# A nanobody against a Deinococcus glyoxalase superfamily protein

The most distinctive residue of this site is a glutamate on a β-strand, around which the starting nanobody gathers charged, polar and hydrophobic groups. It belongs to the target, a glyoxalase/bleomycin resistance protein/dioxygenase superfamily protein from Deinococcus. All structures and outcomes here come from prediction, and none is measured.

Target sequence: MNPPSELRLVLAASDFDAAVRLFRDGLGLHVVEGWNDPNGRGLVLDVGRATLELLDTPQARRIDAVESPGIASGPVRVALNVDDVEGVAARLAAHGATPLAPPVDTPWGHHNQRLVTPDDLHVTLFHPEVVLP

Starting nanobody: QLQLVESGGGLVQPGGSLRLSCEASGFLLLFMDMGWYRQAPGKQRELVAFITTGGSTKYADSVKGRFTISRDNAKNTVYLQMNSLRPEDTAIYYCAKRSLWPNQTTPEELYYWGKGTPVTVSS

Co-folded model of the target and the binder:
């Protein structure tokens, strides 16, 4: 079992523009990717050995609805890019995490599963799938 | 602004080799899933090779054993080494970056695409 290939820290910011000024501008971070459409705003930033994903509230709730229907994360969540979502989820569950929903193939082409730790931290395991046109 | 620039295409004889390059600007490849697709005239675009952030790879059956995808994060570049080329490999080859945008509604929106580099395999 390989370690996760990416740690992503996810922040649901109540004031998205202020969070962008604080992190992107305050730290001089490079943008990995950003978006702003009627369903929400997001910005993924390179923080060296990890990424920081800023979401506005509508975007965060939309993702919660896919990964953990009926259960909203707090403002901070971690996401881990893993080769084997089900295998890692089983190991985490054996060590005290609780799956919040079965694995799901998301509209954005990932295979994901949401868990919660004993400290109420939401964890998303994700694996990008190859999607053929 | 995000750009993907392919290079290394051209005319080559059957049995020959080419190395395609895709240089990314406006983002870092380290945290990105990348792929090569190709489209022959009158045909649908098809996957050739894909590499994940973690380095896992996938290949179309028609190219397994002949093509190799790799990345060089220091150069922000993804490569496709194409060996033992055949006339049926003739196509425009596109570099593709998996989008992180979670609100897409079509499979094509899952990727940002380069402009393509033509490869012709003929005598």
């Amino acid at each position: 079992m390989n370690p996760p290939s990416e740690l992503r820290l996810v922040l649901a910011a109540s004031d998205f523009d202020a969070a962008v000024r604080l992190f992107r501008d305050g730290l001089g971070l490079h943008v990995v990717e950003g978006w702003n459409d009627p369903n929400g705003r997001g910005l993924v930033l390179d923080v060296g050995r990890a990424t920081l994903e800023l979401l506005d509230t509508p975007q965060a709730r939309r993702i919660d609805a896919v990964e953990s229907p009926g259960i909203a994360s707090g403002p901070v969540r971690v996401a881990l890019n893993v080769d084997d979502v089900e295998g890692v989820a089983a190991r985490l569950a054996a060590h005290g995490a609780t799956p919040l929903a079965p694995p799901v193939d998301t509209p954005w082409g990932h295979h994901n599963q949401r868990l919660v730790t004993p400290d109420d931290l939401h964890v998303t395991l994700f694996h990008p799938e190859v999607v053929l046109p | 602004q995000l750009q993907l620039v392919e290079s290394g295409g051209g005319l080559v004889q059957p049995g020959g080799s080419l190395r395609l390059s895709c240089e990314a600007s406006g983002f870092l490849l380290l945290f990105m899933d990348m792929g090569w697709y190709r489209q022959a005239p009158g045909k649908q675009r098809e996957l050739v090779a894909f590499i994940t952030t973690g380095g896992s790879t996938k290949y179309a059956d028609s190219v397994k054993g002949r093509f190799t995808i790799s990345r060089d994060n220091a150069k922000n570049t993804v490569y496709l080494q194409m060996n033992s080329l055949r006339p049926e490999d003739t196509a425009i080859y596109y570099c593709a970056k998996r989008s992180l945008w979670p609100n897409q509604t079509t499979p094509e929106e899952l990727y940002y695409w380069g402009k393509g580099t033509p490869v012709t395999v003929s005598s």

The glutamate is target Glu33, and it meets CDR3, the binder's third antigen-binding loop. Numbering runs sequentially along each chain and follows no antibody scheme. Every substitution is in the binder, and each mutant is compared with the running best, initially the starting nanobody.

1. Phe50Val in CDR2 shrinks a side chain resting on target Val130, while Pro102Phe in CDR3 enlarges one lying against target Trp35, Gln59 and Trp108. The calculation disfavors the pair. It yields no reliable pose, so contacts cannot explain the result.

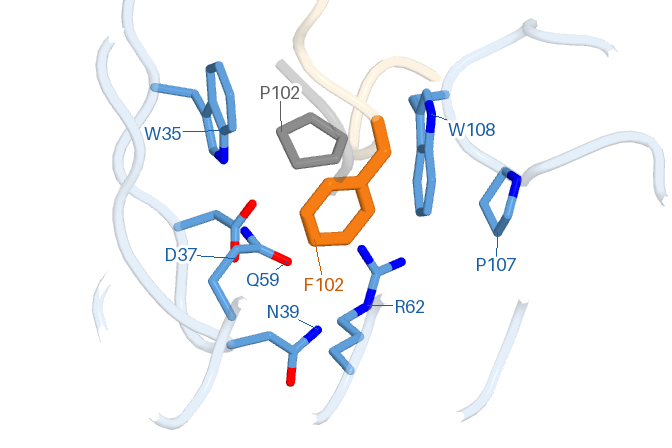
Pro102Phe near target Trp35, Gln59 and Trp108, with the old side chain gray, the new one orange and target residues blue. These views use one predicted model apiece and draw its polar contacts as dashes; the text goes by what most predictions agree on, which may be fewer bonds.

2. Phe50Tyr and Ser56Lys alter CDR2, where the phenylalanine meets target Val130 and the serine grazes target Asp83, and Ser99Leu replaces a CDR3 hydrogen-bond partner of target Glu33. This mutant is disfavored. Its placement is uncertain, though losing the hydroxyl at binder position 99 is one plausible cost.

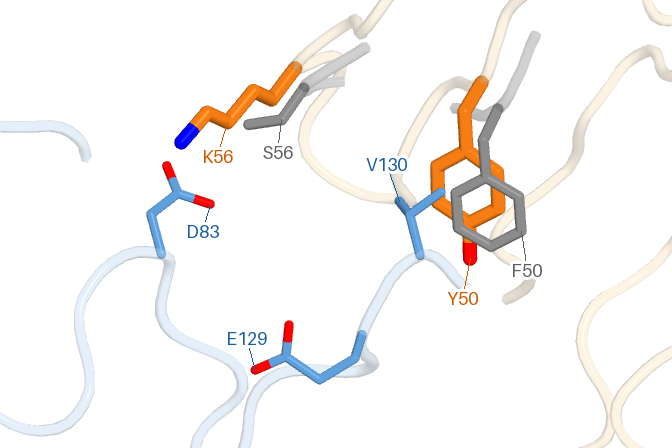
Phe50Tyr and Ser56Lys beside target Asp83, Glu129 and Val130.

3. Arg98Lys changes a CDR3 residue that hydrogen-bonds to the backbone of target Gly109 and Glu129. The calculation disfavors it and finds no dependable pose. Since lysine is also positive, arginine's reach and hydrogen-bonding geometry probably matter beyond its charge.

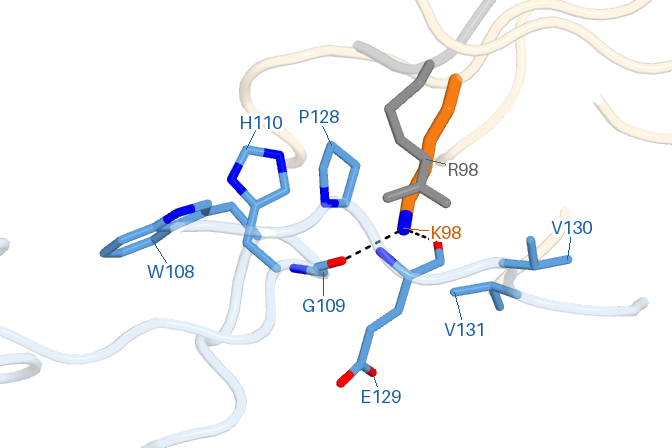
Arg98Lys with target Gly109, Glu129 and their neighbors.

4. Asn103His, Leu110Tyr and Tyr111Val all fall in CDR3. The asparagine hydrogen-bonds to target Asp37, Gln59 and Arg62, the leucine touches target Trp108 and Val131, and the tyrosine bonds to that valine's backbone. The combination is disfavored. With no trustworthy model of the complex, the cause stays open.

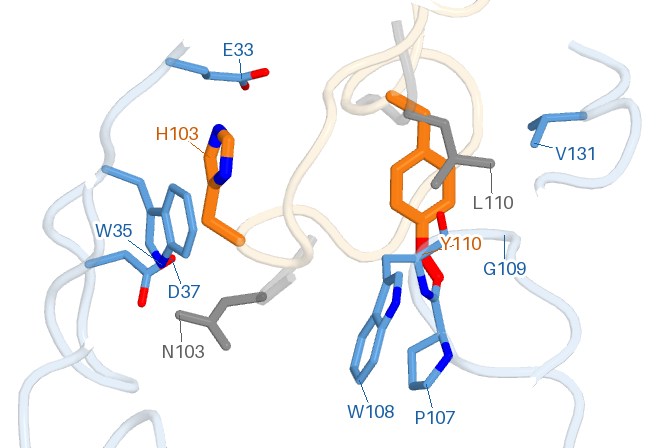
Asn103His and Leu110Tyr near target Asp37, Trp108 and Val131.

5. Arg98Ile replaces the backbone-binding arginine, Trp101Met a CDR3 residue that lies on target Trp35 and hydrogen-bonds to Asp37, and Tyr112His a CDR3 partner of target Glu33. The calculation disfavors this mutant. Its contacts are unresolved, but lost hydrogen bonding could contribute.

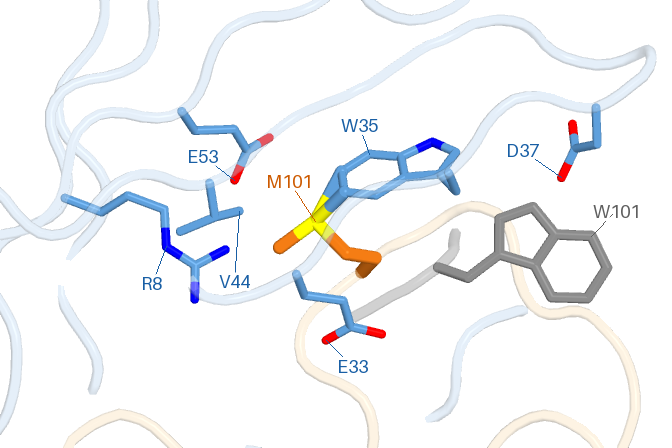
Trp101Met among target Glu33, Trp35 and Asp37.

6. Leu30Arg changes a CDR1 residue with no persistent target contact, and Gln104Pro a CDR3 residue touching target Trp108. The pair is favored by the calculation and becomes the running best. Binder Arg30 forms a salt bridge with target Asp46 and a hydrogen bond to the Gly48 backbone, while the proline meets target Pro107 and Trp108. Charge pairing or a stiffer loop could explain the gain, but neither substitution is tested alone.

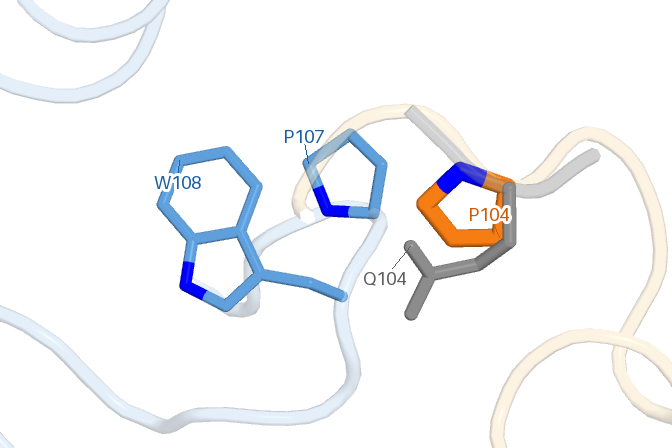
Gln104Pro beside target Pro107 and Trp108.

7. Pro102Ser replaces a ring now nestled among target Trp35, Gln59, Ile63 and Trp108. It is disfavored. Of these contacts, serine keeps only Trp108, suggesting that a small polar side chain fills this largely hydrophobic patch poorly.

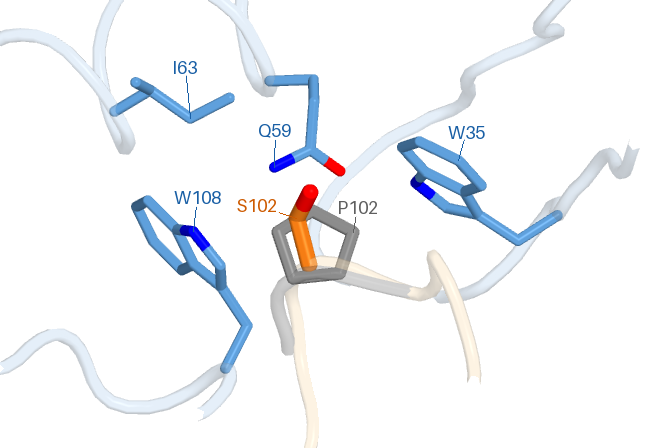
Pro102Ser with target Trp35, Gln59, Ile63 and Trp108.

8. Asn103Gln lengthens the amide side chain bonded to target Asp37, Gln59 and Arg62. The calculation disfavors the change. Glutamine still touches target Asn39 and bonds to Gln59, but the bonds to Asp37 and Arg62 disappear. The extra methylene probably carries the amide out of alignment.

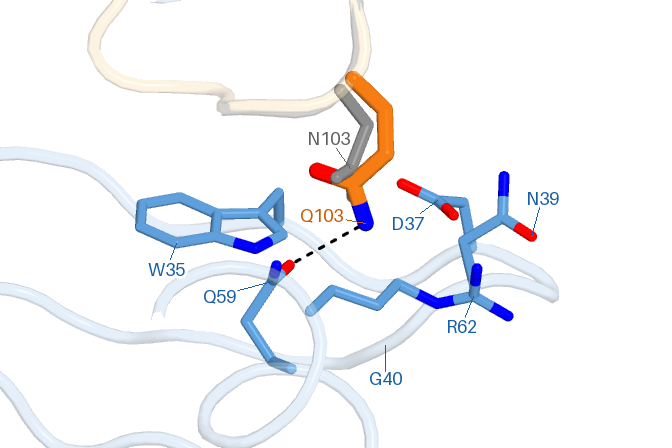
Asn103Gln among target Asp37, Asn39, Gln59 and Arg62.

9. Leu100His changes a CDR3 residue that lies against target Glu33 and Val44 and makes a backbone hydrogen bond with the glutamate. This mutant is disfavored. Histidine keeps the glutamate contacts and gains a hydrogen bond to target Arg8, but loses Val44. The new polar contact apparently does not repay the lost hydrophobic packing.

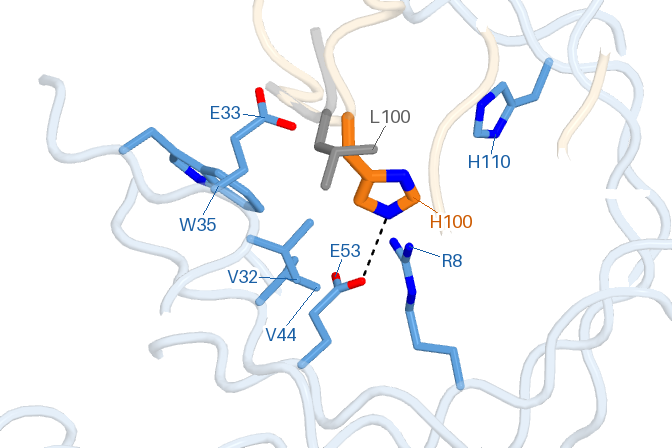
Leu100His near target Arg8, Glu33 and Val44.

10. Arg98Val, Leu100Asp and Pro104Met replace, respectively, the partners of target Gly109 and Glu129, of Glu33 and Val44, and of Pro107 and Trp108. The calculation strongly disfavors the set. No credible pose emerges, although removing the arginine and placing an acid near target Glu33 are both plausible penalties.

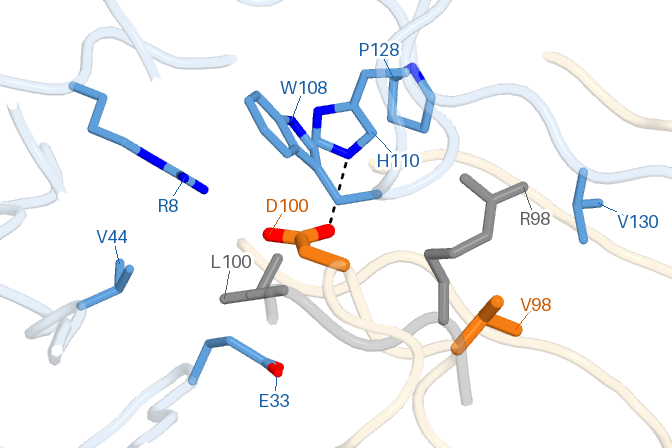
Leu100Asp and Arg98Val with target Glu33, Val44 and Val130.

11. Met32Phe changes a CDR1 residue lying on target Val32 and Glu33. With it come Arg98Phe, at the backbone-binding arginine, and Pro104Ala, beside target Pro107 and Trp108. The mutant is favored, and all three substitutions enter the running best. Binder Phe32 keeps the methionine's partners, Phe98 rests on target Val130, and Ala104 makes no lasting contact. CDR2 gains packing against target Pro128 and Glu129, while some contacts elsewhere lapse, including binder Arg30's bond to target Gly48. This comparison alone cannot assign the credit.

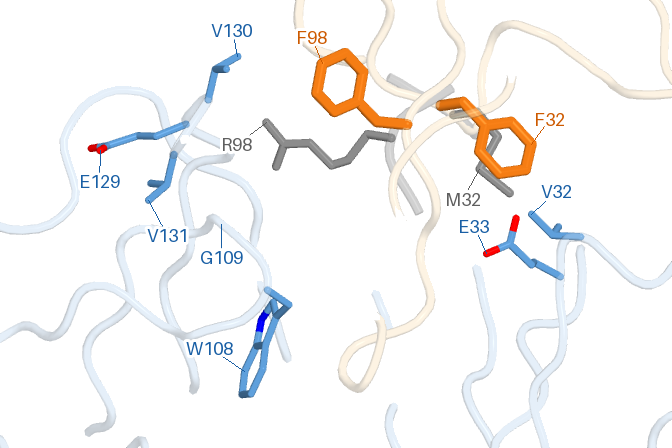
Arg98Phe and Met32Phe with target Val32, Glu33 and Val130.

12. Phe98Arg exchanges the ring on target Val130 for the original arginine. The calculation favors this mutant, making it the running best. Hydrogen bonds to the backbone of target Gly109 and Glu129 return and likely explain the gain. The previous mutant therefore seems to have advanced despite Arg98Phe, through Met32Phe, Pro104Ala or both.

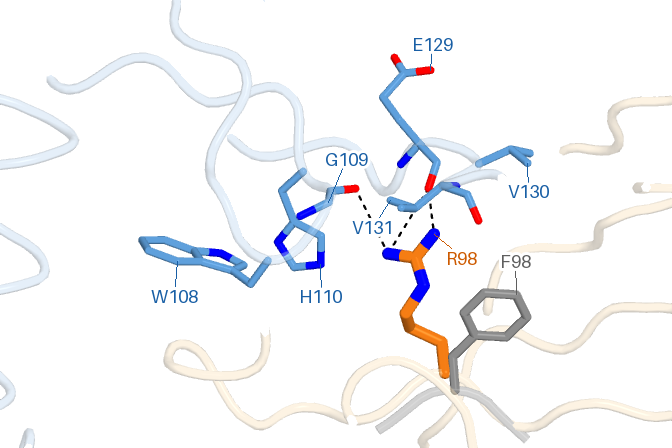
Phe98Arg near target Gly109, Glu129 and Val130.

13. Arg98Met removes that arginine again, while Pro102Phe and Leu110Phe enlarge residues that share target Trp108 and also touch Trp35 and Val131, respectively. The result is strongly disfavored. The binder cannot be placed with confidence, so lost hydrogen bonds and crowding remain conjectures.

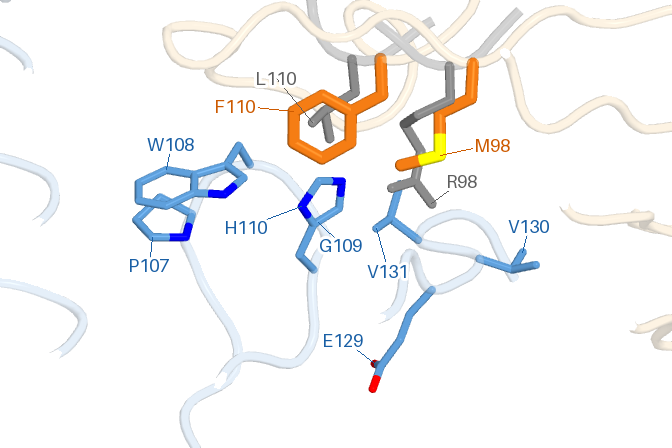
Arg98Met and Leu110Phe near target Trp108, Gly109, Glu129 and Val131.

14. Phe50Leu changes the ring against target Glu129 and Val130, Ser56Arg a serine now hydrogen-bonded to target Asp83, and Pro107Leu a CDR3 residue touching target Pro133. The calculation disfavors them together. The arginine forms a salt bridge with target Asp83 and touches His127, but binder Leu50 keeps only Val130, Leu107 has no stable partner, and Tyr111 loses its bond to target Val131. Losses along the target's C-terminal tail may outweigh the new charge pair.

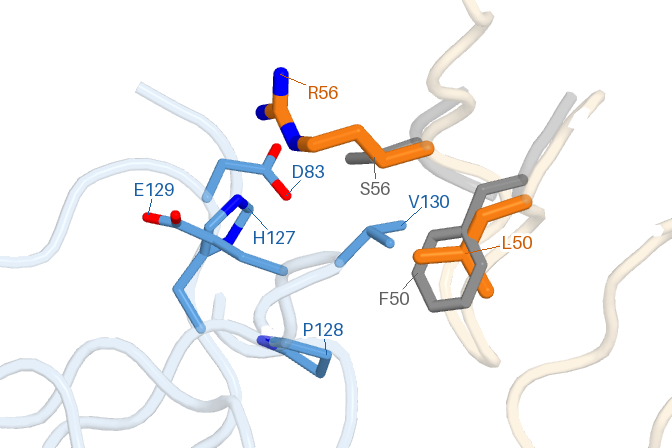
Ser56Arg and Phe50Leu with target Asp83, His127, Glu129 and Val130.

15. Ser99Pro replaces a hydrogen-bond partner of target Glu33, and Asn103Ser shortens the partner of target Asp37, Gln59 and Arg62. This pair is strongly disfavored by the calculation. The proline merely brushes the glutamate, the serine finds no consistent contact, and binder Trp101 shifts toward target Gln59 and Trp108. CDR3 appears to settle differently without these polar anchors.

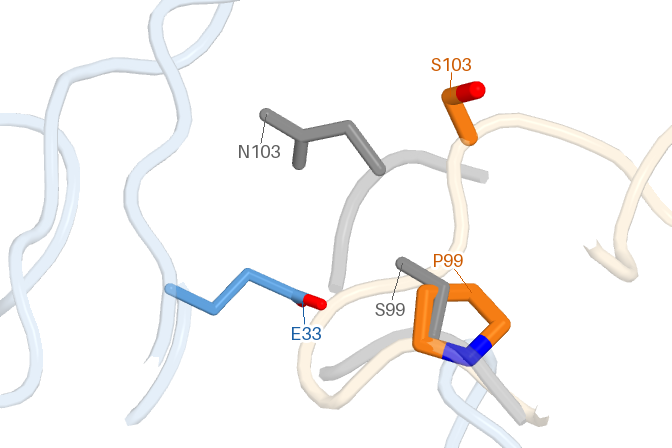
Asn103Ser and Ser99Pro with target Glu33, the old binder overlaid on the new pose.

16. Phe32Leu and Phe50Pro remove aromatic rings, the first from target Val32 and Glu33, the second from target Glu129 and Val130. The calculation disfavors the mutant by a wide margin. Each new residue retains only its valine contact, and binder Thr52 leaves target Pro128. Reduced packing is a likely cost, and proline may also distort the backbone.

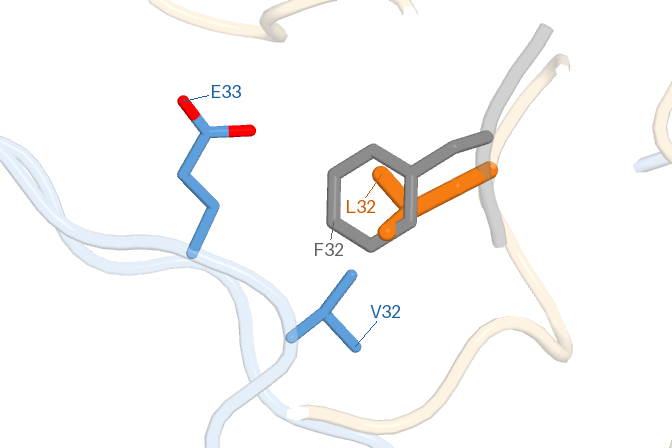
Phe32Leu beside target Val32 and Glu33.

17. Thr52Ala trims a CDR2 residue resting on target Pro128. The calculation is essentially indifferent, and the running best keeps threonine. Alanine still reaches the proline, suggesting that threonine's extra atoms add little, although binder Ser56 loses its bond to target Asp83.

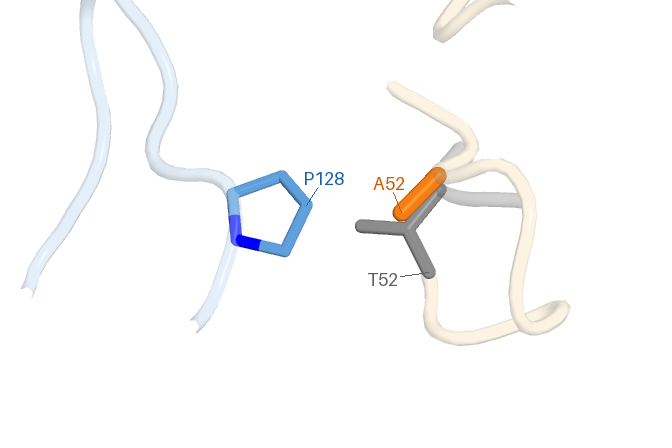
Thr52Ala beside target Pro128.

The overall best is mutant 12, which differs from the start by Leu30Arg, Met32Phe and Gln104Ala. The calculation strongly favors it over the starting nanobody, and its interface is predicted with moderate confidence.

Final sequence: QLQLVESGGGLVQPGGSLRLSCEASGFLLRFFDMGWYRQAPGKQRELVAFITTGGSTKYADSVKGRFTISRDNAKNTVYLQMNSLRPEDTAIYYCAKRSLWPNATTPEELYYWGKGTPVTVSS

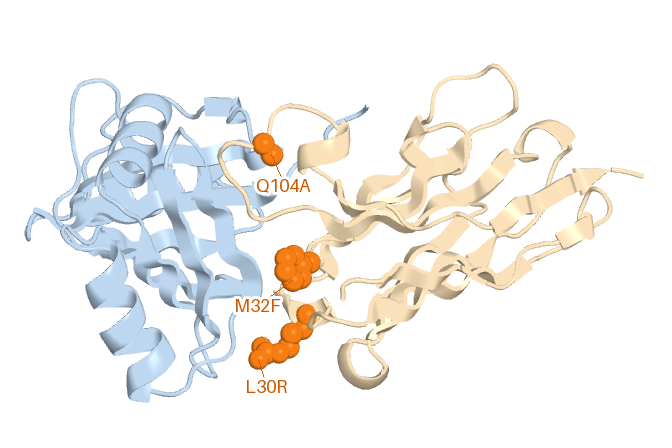
The final complex, with the target pale blue, the binder pale orange and side chains that differ from the start as orange spheres.

The predictions favor a binder whose CDR3 carries closely fitted polar groups: Arg98 for the backbone of target Gly109 and Glu129, and Asn103 for target Asp37, Gln59 and Arg62. Between them, nonpolar Leu100 suits target Val44, and compact Pro102 suits target Trp35 and Trp108. Single substitutions support each of these choices. The model also places binder Lys97 and Ser99 at target Glu33, and binder Trp101 at target Trp35 and Asp37, though their contributions are not isolated.

On the weaker evidence of combined substitutions, the predictions favor a positive side chain at binder position 30 facing target Asp46, and phenylalanines at 32 and 50 against target Val32 and Val130. Binder Tyr37, Leu47, Pro107, Leu110 and Tyr111 line the target's tail, while positions 52 and 104 accept alanine. The changes to avoid are polar replacements at binder positions 100 and 102, and even conservative swaps at 98 and 103, where matching the charge or functional group is not enough to preserve predicted binding.